Q: The target is an ABM domain-containing protein from Actinomycetes, possibly one domain of it: MPFGVVQEMPGVSEAEYRQVEKHLGPDRPPGLLAHVAGPTTTGGWRIINVWADEAAFRTFQSERLVRAAGLAAQEDGFDPAKAAHFSSVSVDGAEMPF

The starting minibinder is: MKVRIKVWKLKEEDGNVLYVIVVKDKKTNEILAAAVVTEESLREEKPKLHFVGGWGVLEGLLSPSRRRKVRRLIRKAARVLKEELEELER

Computed backbone of the complex, before any changes:
Amino acid sequence: MPFGVVQEMPGVSEAEYRQVEKHLGPDRPPGLLAHVAGPTTTGGWRIINVWADEAAFRTFQSERLVRAAGLAAQEDGFDPAKAAHFSSVSVDGAEMPF
Amino acid sequence: MKVRIKVWKLKEEDGNVLYVIVVKDKKTNEILAAAVVTEESLREEKPKLHFVGGWGVLEGLLSPSRRRKVRRLIRKAARVLKEELEELER
């Protein structure tokens, strides 16, 4: 079952998102079906992912994301307290054919 | 260029619904362009689509004409979604 994750991060900049992206590298994690990210109208950042299943998300989170965020937190311009103030939700979602 | 259009419907716990519209290359399965639109916005006369970049979205590598084409396909998919929502509400 596809698993959706929405992360809304008030006050997070595109630069901070790119700092994490840099440490994630170019390789797509197993099970990632969609990844979109962009600024919100309220001065923050939003990331939306769709995964093949929840386990794929949890594996990515534990094996790659935590490490990449930790490395970004050692750099100038990255505020780790701000990144910790985001929310994410699991959603009831389905693939819609087109 | 041959593409496939995927639409993902995400329902948040507060009842908000988001649609993620993705154009994928049929051969490589790579994401060429993507946009997000809320269900609330789709119901408006002129929906606001938020075209997004990010990790794994190759839109920046496309020629200007191909970029316009994939974005036009996303707008078409959004219009189809809007029409479907309006039909369900009759």

Where do they meet?

A: All structures and outcomes here are computed predictions, not assay measurements. The binder lies against the target's strands and neighbouring loops. Binder W8 touches target P2, L33 and V50, while binder V36 and V52 rest on target V36. Binder W55 sits among target L24, P29, H35 and F60, and binder V7 and V80 meet the target's tail at M96 and F98.

Q: Call the best design so far the parent. What happens with W8S in the binder's first strand plus V52A in a loop?

A: Computed binding goes down sharply, with no reliable bound arrangement. Both changes remove nonpolar surface, W8's against target P2, L33 and V50, and V52's against target V36 and A37. Their effects cannot be separated here.

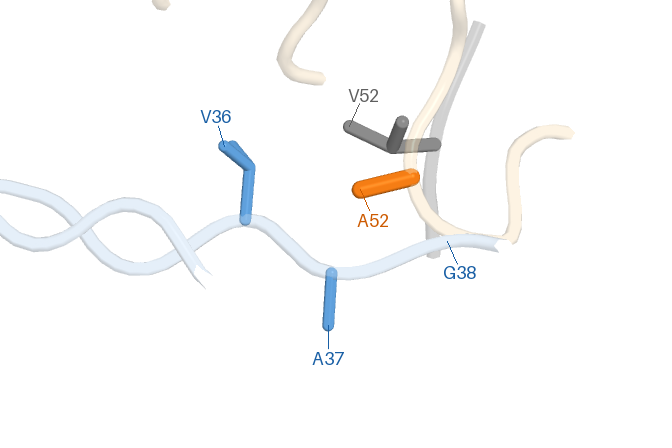
V52A overlaid on the parent's pose near target V36, A37 and G38, with the old side chain gray, the new one orange and target residues blue. In every panel, a dashed line is a polar contact in that particular model; the description keeps to bonds found in a majority of the models.

Q: And W8Q alone?

A: It is predicted to destabilize the complex, and the binder's placement is again uncertain. Polar glutamine probably cannot replace the broad ring covering target P2, L33 and V50.

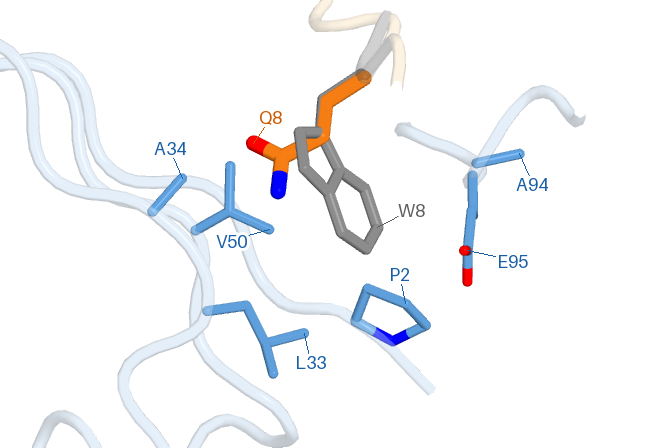
W8Q overlaid on the parent's pose near target P2, L33 and V50.

Q: What about V7Y in that strand, with G56S in a loop?

A: The pair is predicted to be tolerated without gain, so the parent stays. Y7 keeps target M96 and adds a backbone hydrogen bond with target A94, while position 56 remains peripheral. Binder W8 gains target A34 but loses P2, and binder E12 nears the like-charged target E8, perhaps offsetting any benefit.

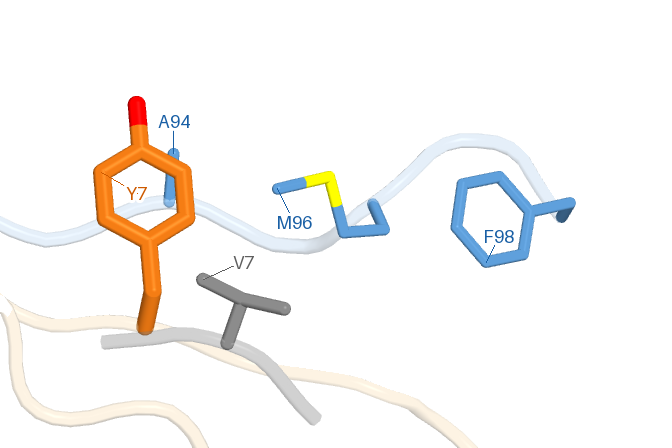
V7Y beside target A94, M96 and F98.

Q: How do I5V and L18Y, in the first and second strands, fare together?

A: Predicted affinity increases, and this becomes the parent. Where I5 only grazes target F98, V5 contacts both M96 and F98 and forms a backbone hydrogen bond with M96. Y18 settles against target I48, which leucine scarcely reaches, and binder E12 gains a hydrogen bond to target S87. Either change, or both, could be responsible.

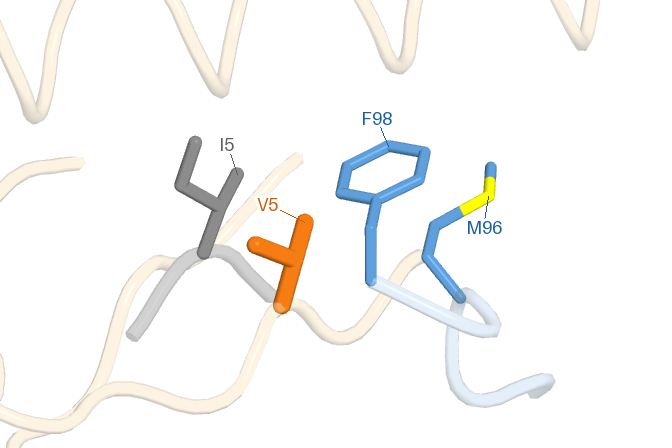
I5V beside target M96 and F98.

Q: What does K6Y do in the first strand?

A: The modelled interface deteriorates. Lysine lies along target G93 and A94, whereas tyrosine meets E95 instead. Binder E12 also loses target V6 and S87, and binder K24 approaches the similarly positive target R28, suggesting an unfavourable shift in the fit.

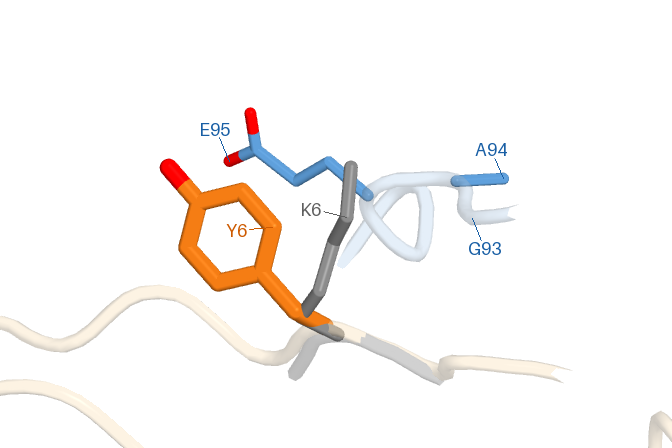
K6Y beside target G93, A94 and E95.

Q: And Y18V in the second strand?

A: Computed binding goes down. Valine hardly reaches target I48, and binder E12 loses its hydrogen bond to target S87, though it gains a salt bridge with R46. Position 18 seems to need tyrosine's reach, and Y18 stays.

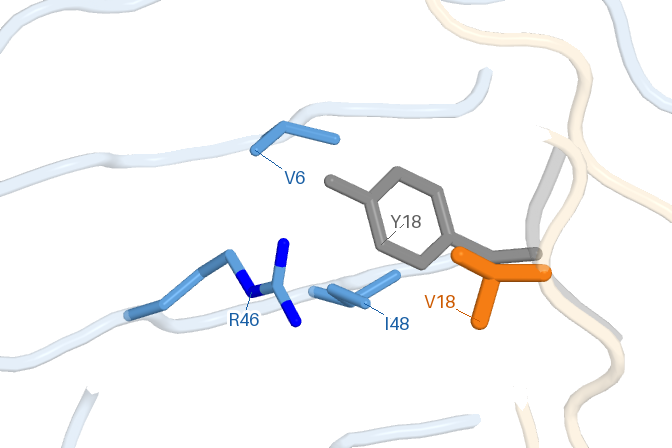
Y18V beside target V6, R46 and I48.

Q: What follows from V36Y in the binder's third strand?

A: The modelled interface improves greatly, giving a new parent. In the preceding parent, valine touches only target V36. Tyrosine extends across target V36, A37, R46 and I48 and hydrogen-bonds to R46. Its ring plausibly fills spare room while its hydroxyl suits the polar edge. Binder V20 also gains target I48, and binder H50 gains target G38 and P39.

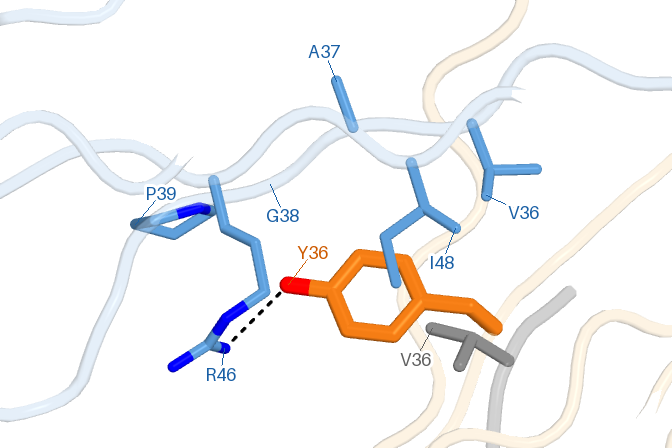
Binder V36Y beside target V36, A37, R46 and I48.

Q: How about A77M in the second helix?

A: This step is predicted to be damaging. Alanine sits against target M96, while methionine meets F98. Although new contacts form along the first strand, binder V5 loses its backbone hydrogen bond with target M96, and binder R4 its salt bridge with target E95. The longer side chain may displace the target's tail.

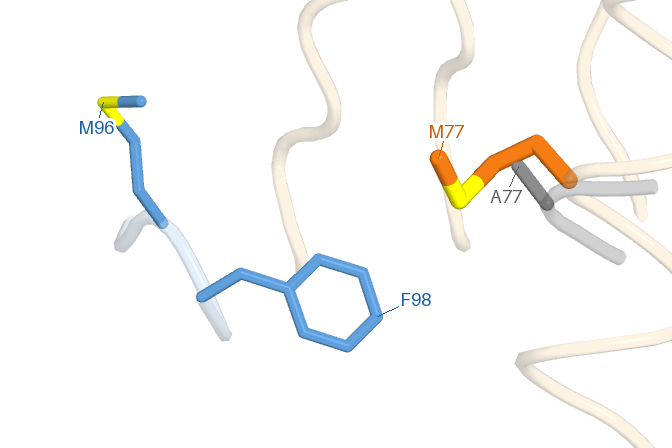
A77M beside target M96 and F98.

Q: And K76I next door?

A: Predicted affinity is essentially unchanged, so K76 stays. Both side chains rest against target F98, suggesting that lysine's hydrocarbon stem serves as well as isoleucine.

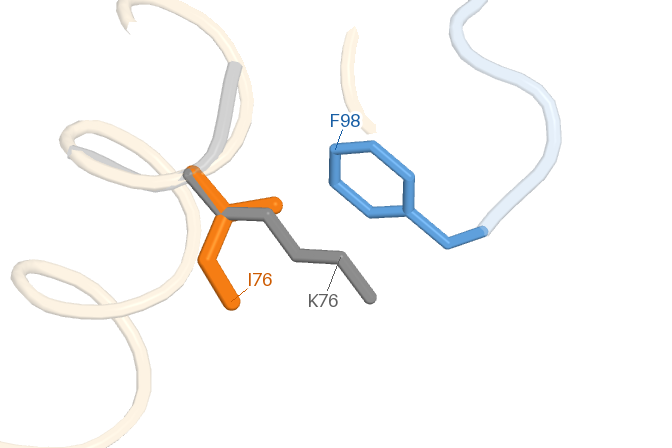
K76I beside target F98.

Q: What about L73D in the same helix?

A: It is predicted to be tolerated, with no advantage, and the parent is kept. Leucine leans on target F98, while aspartate only brushes it. That particular contact apparently contributes little.

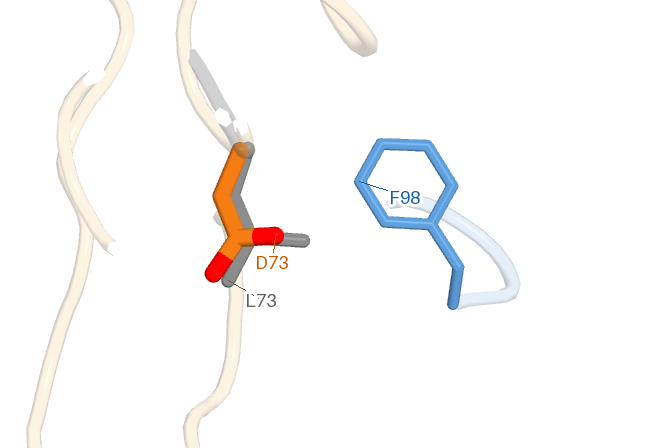
L73D beside target F98.

Q: What comes of A34Q in the binder's third strand?

A: Computed binding goes up, and the change is carried forward. Alanine scarcely meets target V36. Glutamine lies against target H35 and V36 and hydrogen-bonds to the H35 backbone, so it seems to supply both reach and a polar partner. Binder W55 also gains a hydrogen bond to the backbone of target D27.

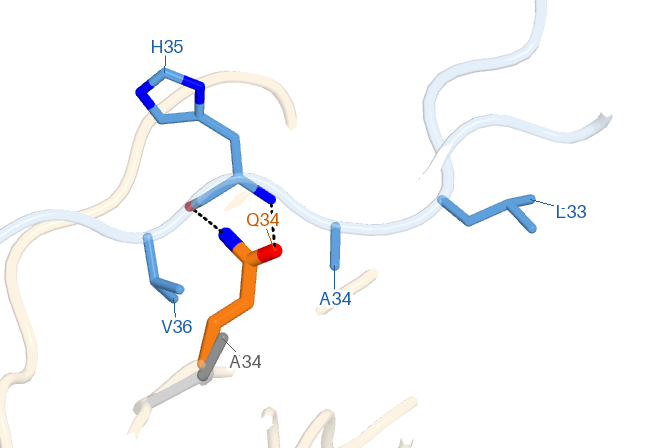
Binder A34Q beside target L33, A34, H35 and V36.

Q: And the loop changes V52S and W55Y together?

A: Computed binding holds about level, so neither is kept. S52 gives up valine's contacts with target Y17 and W45, but touches target V36 and still hydrogen-bonds to the A37 backbone. Y55 retains much of tryptophan's pocket, including target L24, P29, H35 and F60. Hydrogen bonds to target G25 and D27 disappear, but new ones, from binder Y55 to target R28 and binder G56 to target P26, may compensate.

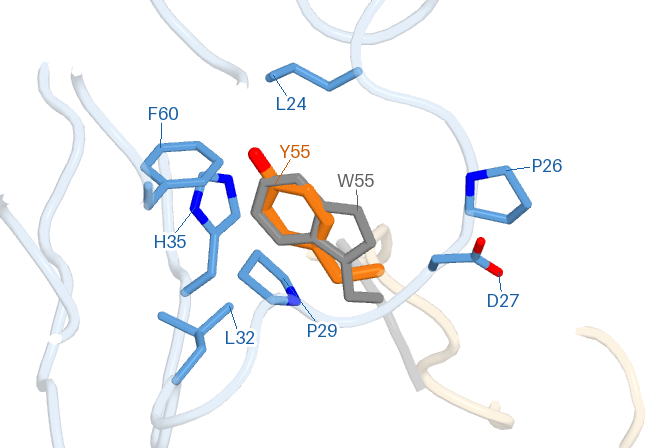
W55Y among target L24, P26, D27, P29, L32, H35 and F60.

Q: What does G53S do in that loop?

A: Predicted affinity decreases steeply. Glycine only skims target E21, H35 and V36, and serine only skims R18 and E21. Binder W55 loses target D27, and binder E12 loses packing against target S87, but these contacts hardly explain so large a drop. The loop may need a backbone shape that glycine adopts more easily.

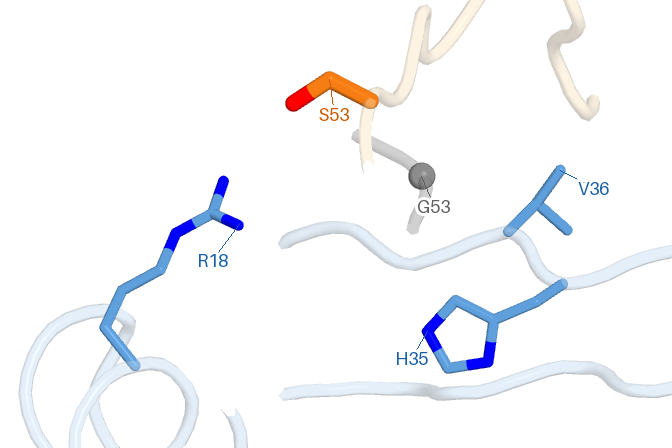
G53S near target R18, H35 and V36.

Q: How do R4N and W8L fare in the first strand?

A: Together they are predicted to destabilize the complex. Asparagine loses arginine's salt bridge with target E95. Leucine keeps target V50 and V91 but lets go of P2, L33 and G93, and binder K6 and L10 lose contacts too. This fits a need for a large ring at position 8, though the lost charge could also matter.

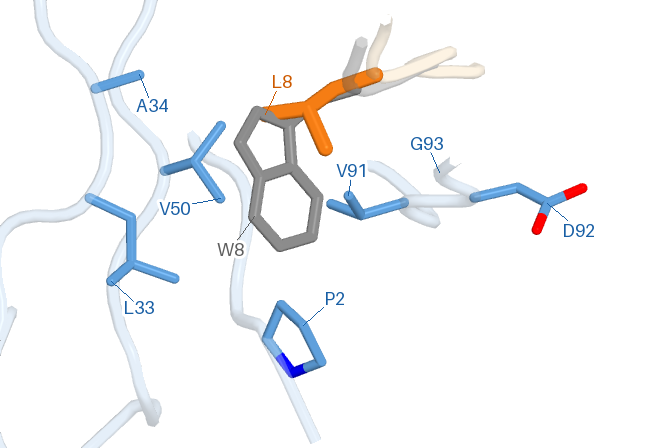
W8L among target P2, L33, V50, V91 and G93.

Q: And Q34F in the third strand?

A: The modelled interface deteriorates. Phenylalanine touches target A34, H35 and V36 but cannot make glutamine's hydrogen bond to the H35 backbone. Binder L10 also loses target I48, and binder H50 loses target P39. Bulk alone appears insufficient here.

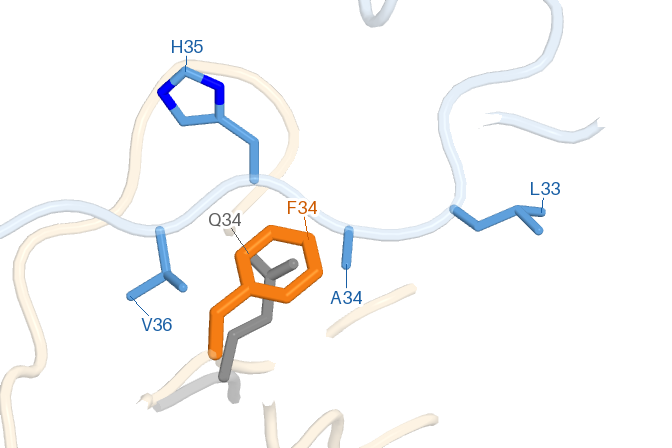
Binder Q34F beside target L33, A34, H35 and V36.

Q: What about V20E in the second strand?

A: It is predicted to be severely damaging, leaving no dependable model of the complex. Valine sits against target V36 and I48, so glutamate would probably bury a charge against nonpolar side chains.

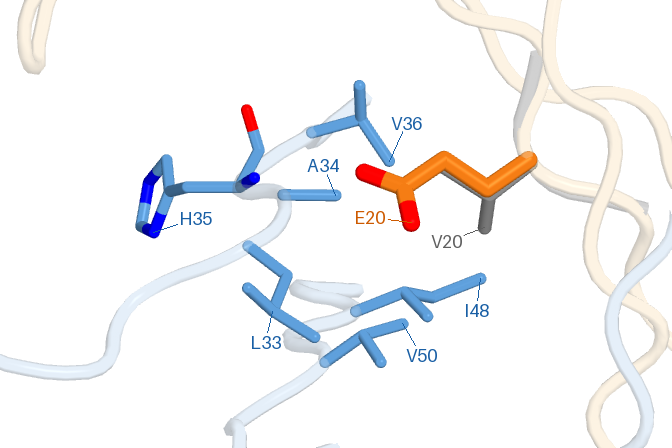
V20E overlaid on the parent's pose near target V36, I48 and V50.

Q: Which design comes out best overall?

A: The one carrying I5V, L18Y, A34Q and V36Y. Its computed binding is far above the starting design's, and its interface is modelled with confidence. Its sequence is: MKVRVKVWKLKEEDGNVYYVIVVKDKKTNEILAQAYVTEESLREEKPKLHFVGGWGVLEGLLSPSRRRKVRRLIRKAARVLKEELEELER

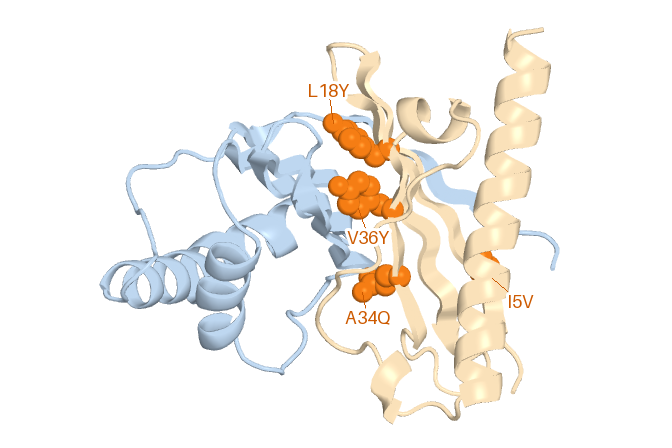
The whole final complex, with the target pale blue, the binder pale orange and side chains that differ from the start as orange spheres.

Q: So what does this target want from a binder?

A: The predictions favor a first strand whose backbone pairs with target S90, D92, A94 and M96, with a large aromatic at binder position 8 covering target P2, L33 and V50. Over target V36, R46 and I48, they favor tyrosines at binder positions 18 and 36 and a nonpolar residue at 20. Glutamine suits binder position 34, where it can bond to the target's backbone. In the binder's loop, they favor glycine at 53 and accept tryptophan or, alongside S52, tyrosine at 55.

Binder positions 73 and 76 appear more forgiving. The predictions argue against shrinking binder W8 or Y18, placing a negative charge at 20, or adding bulk as tyrosine at 6, phenylalanine at 34, serine at 53 or methionine at 77.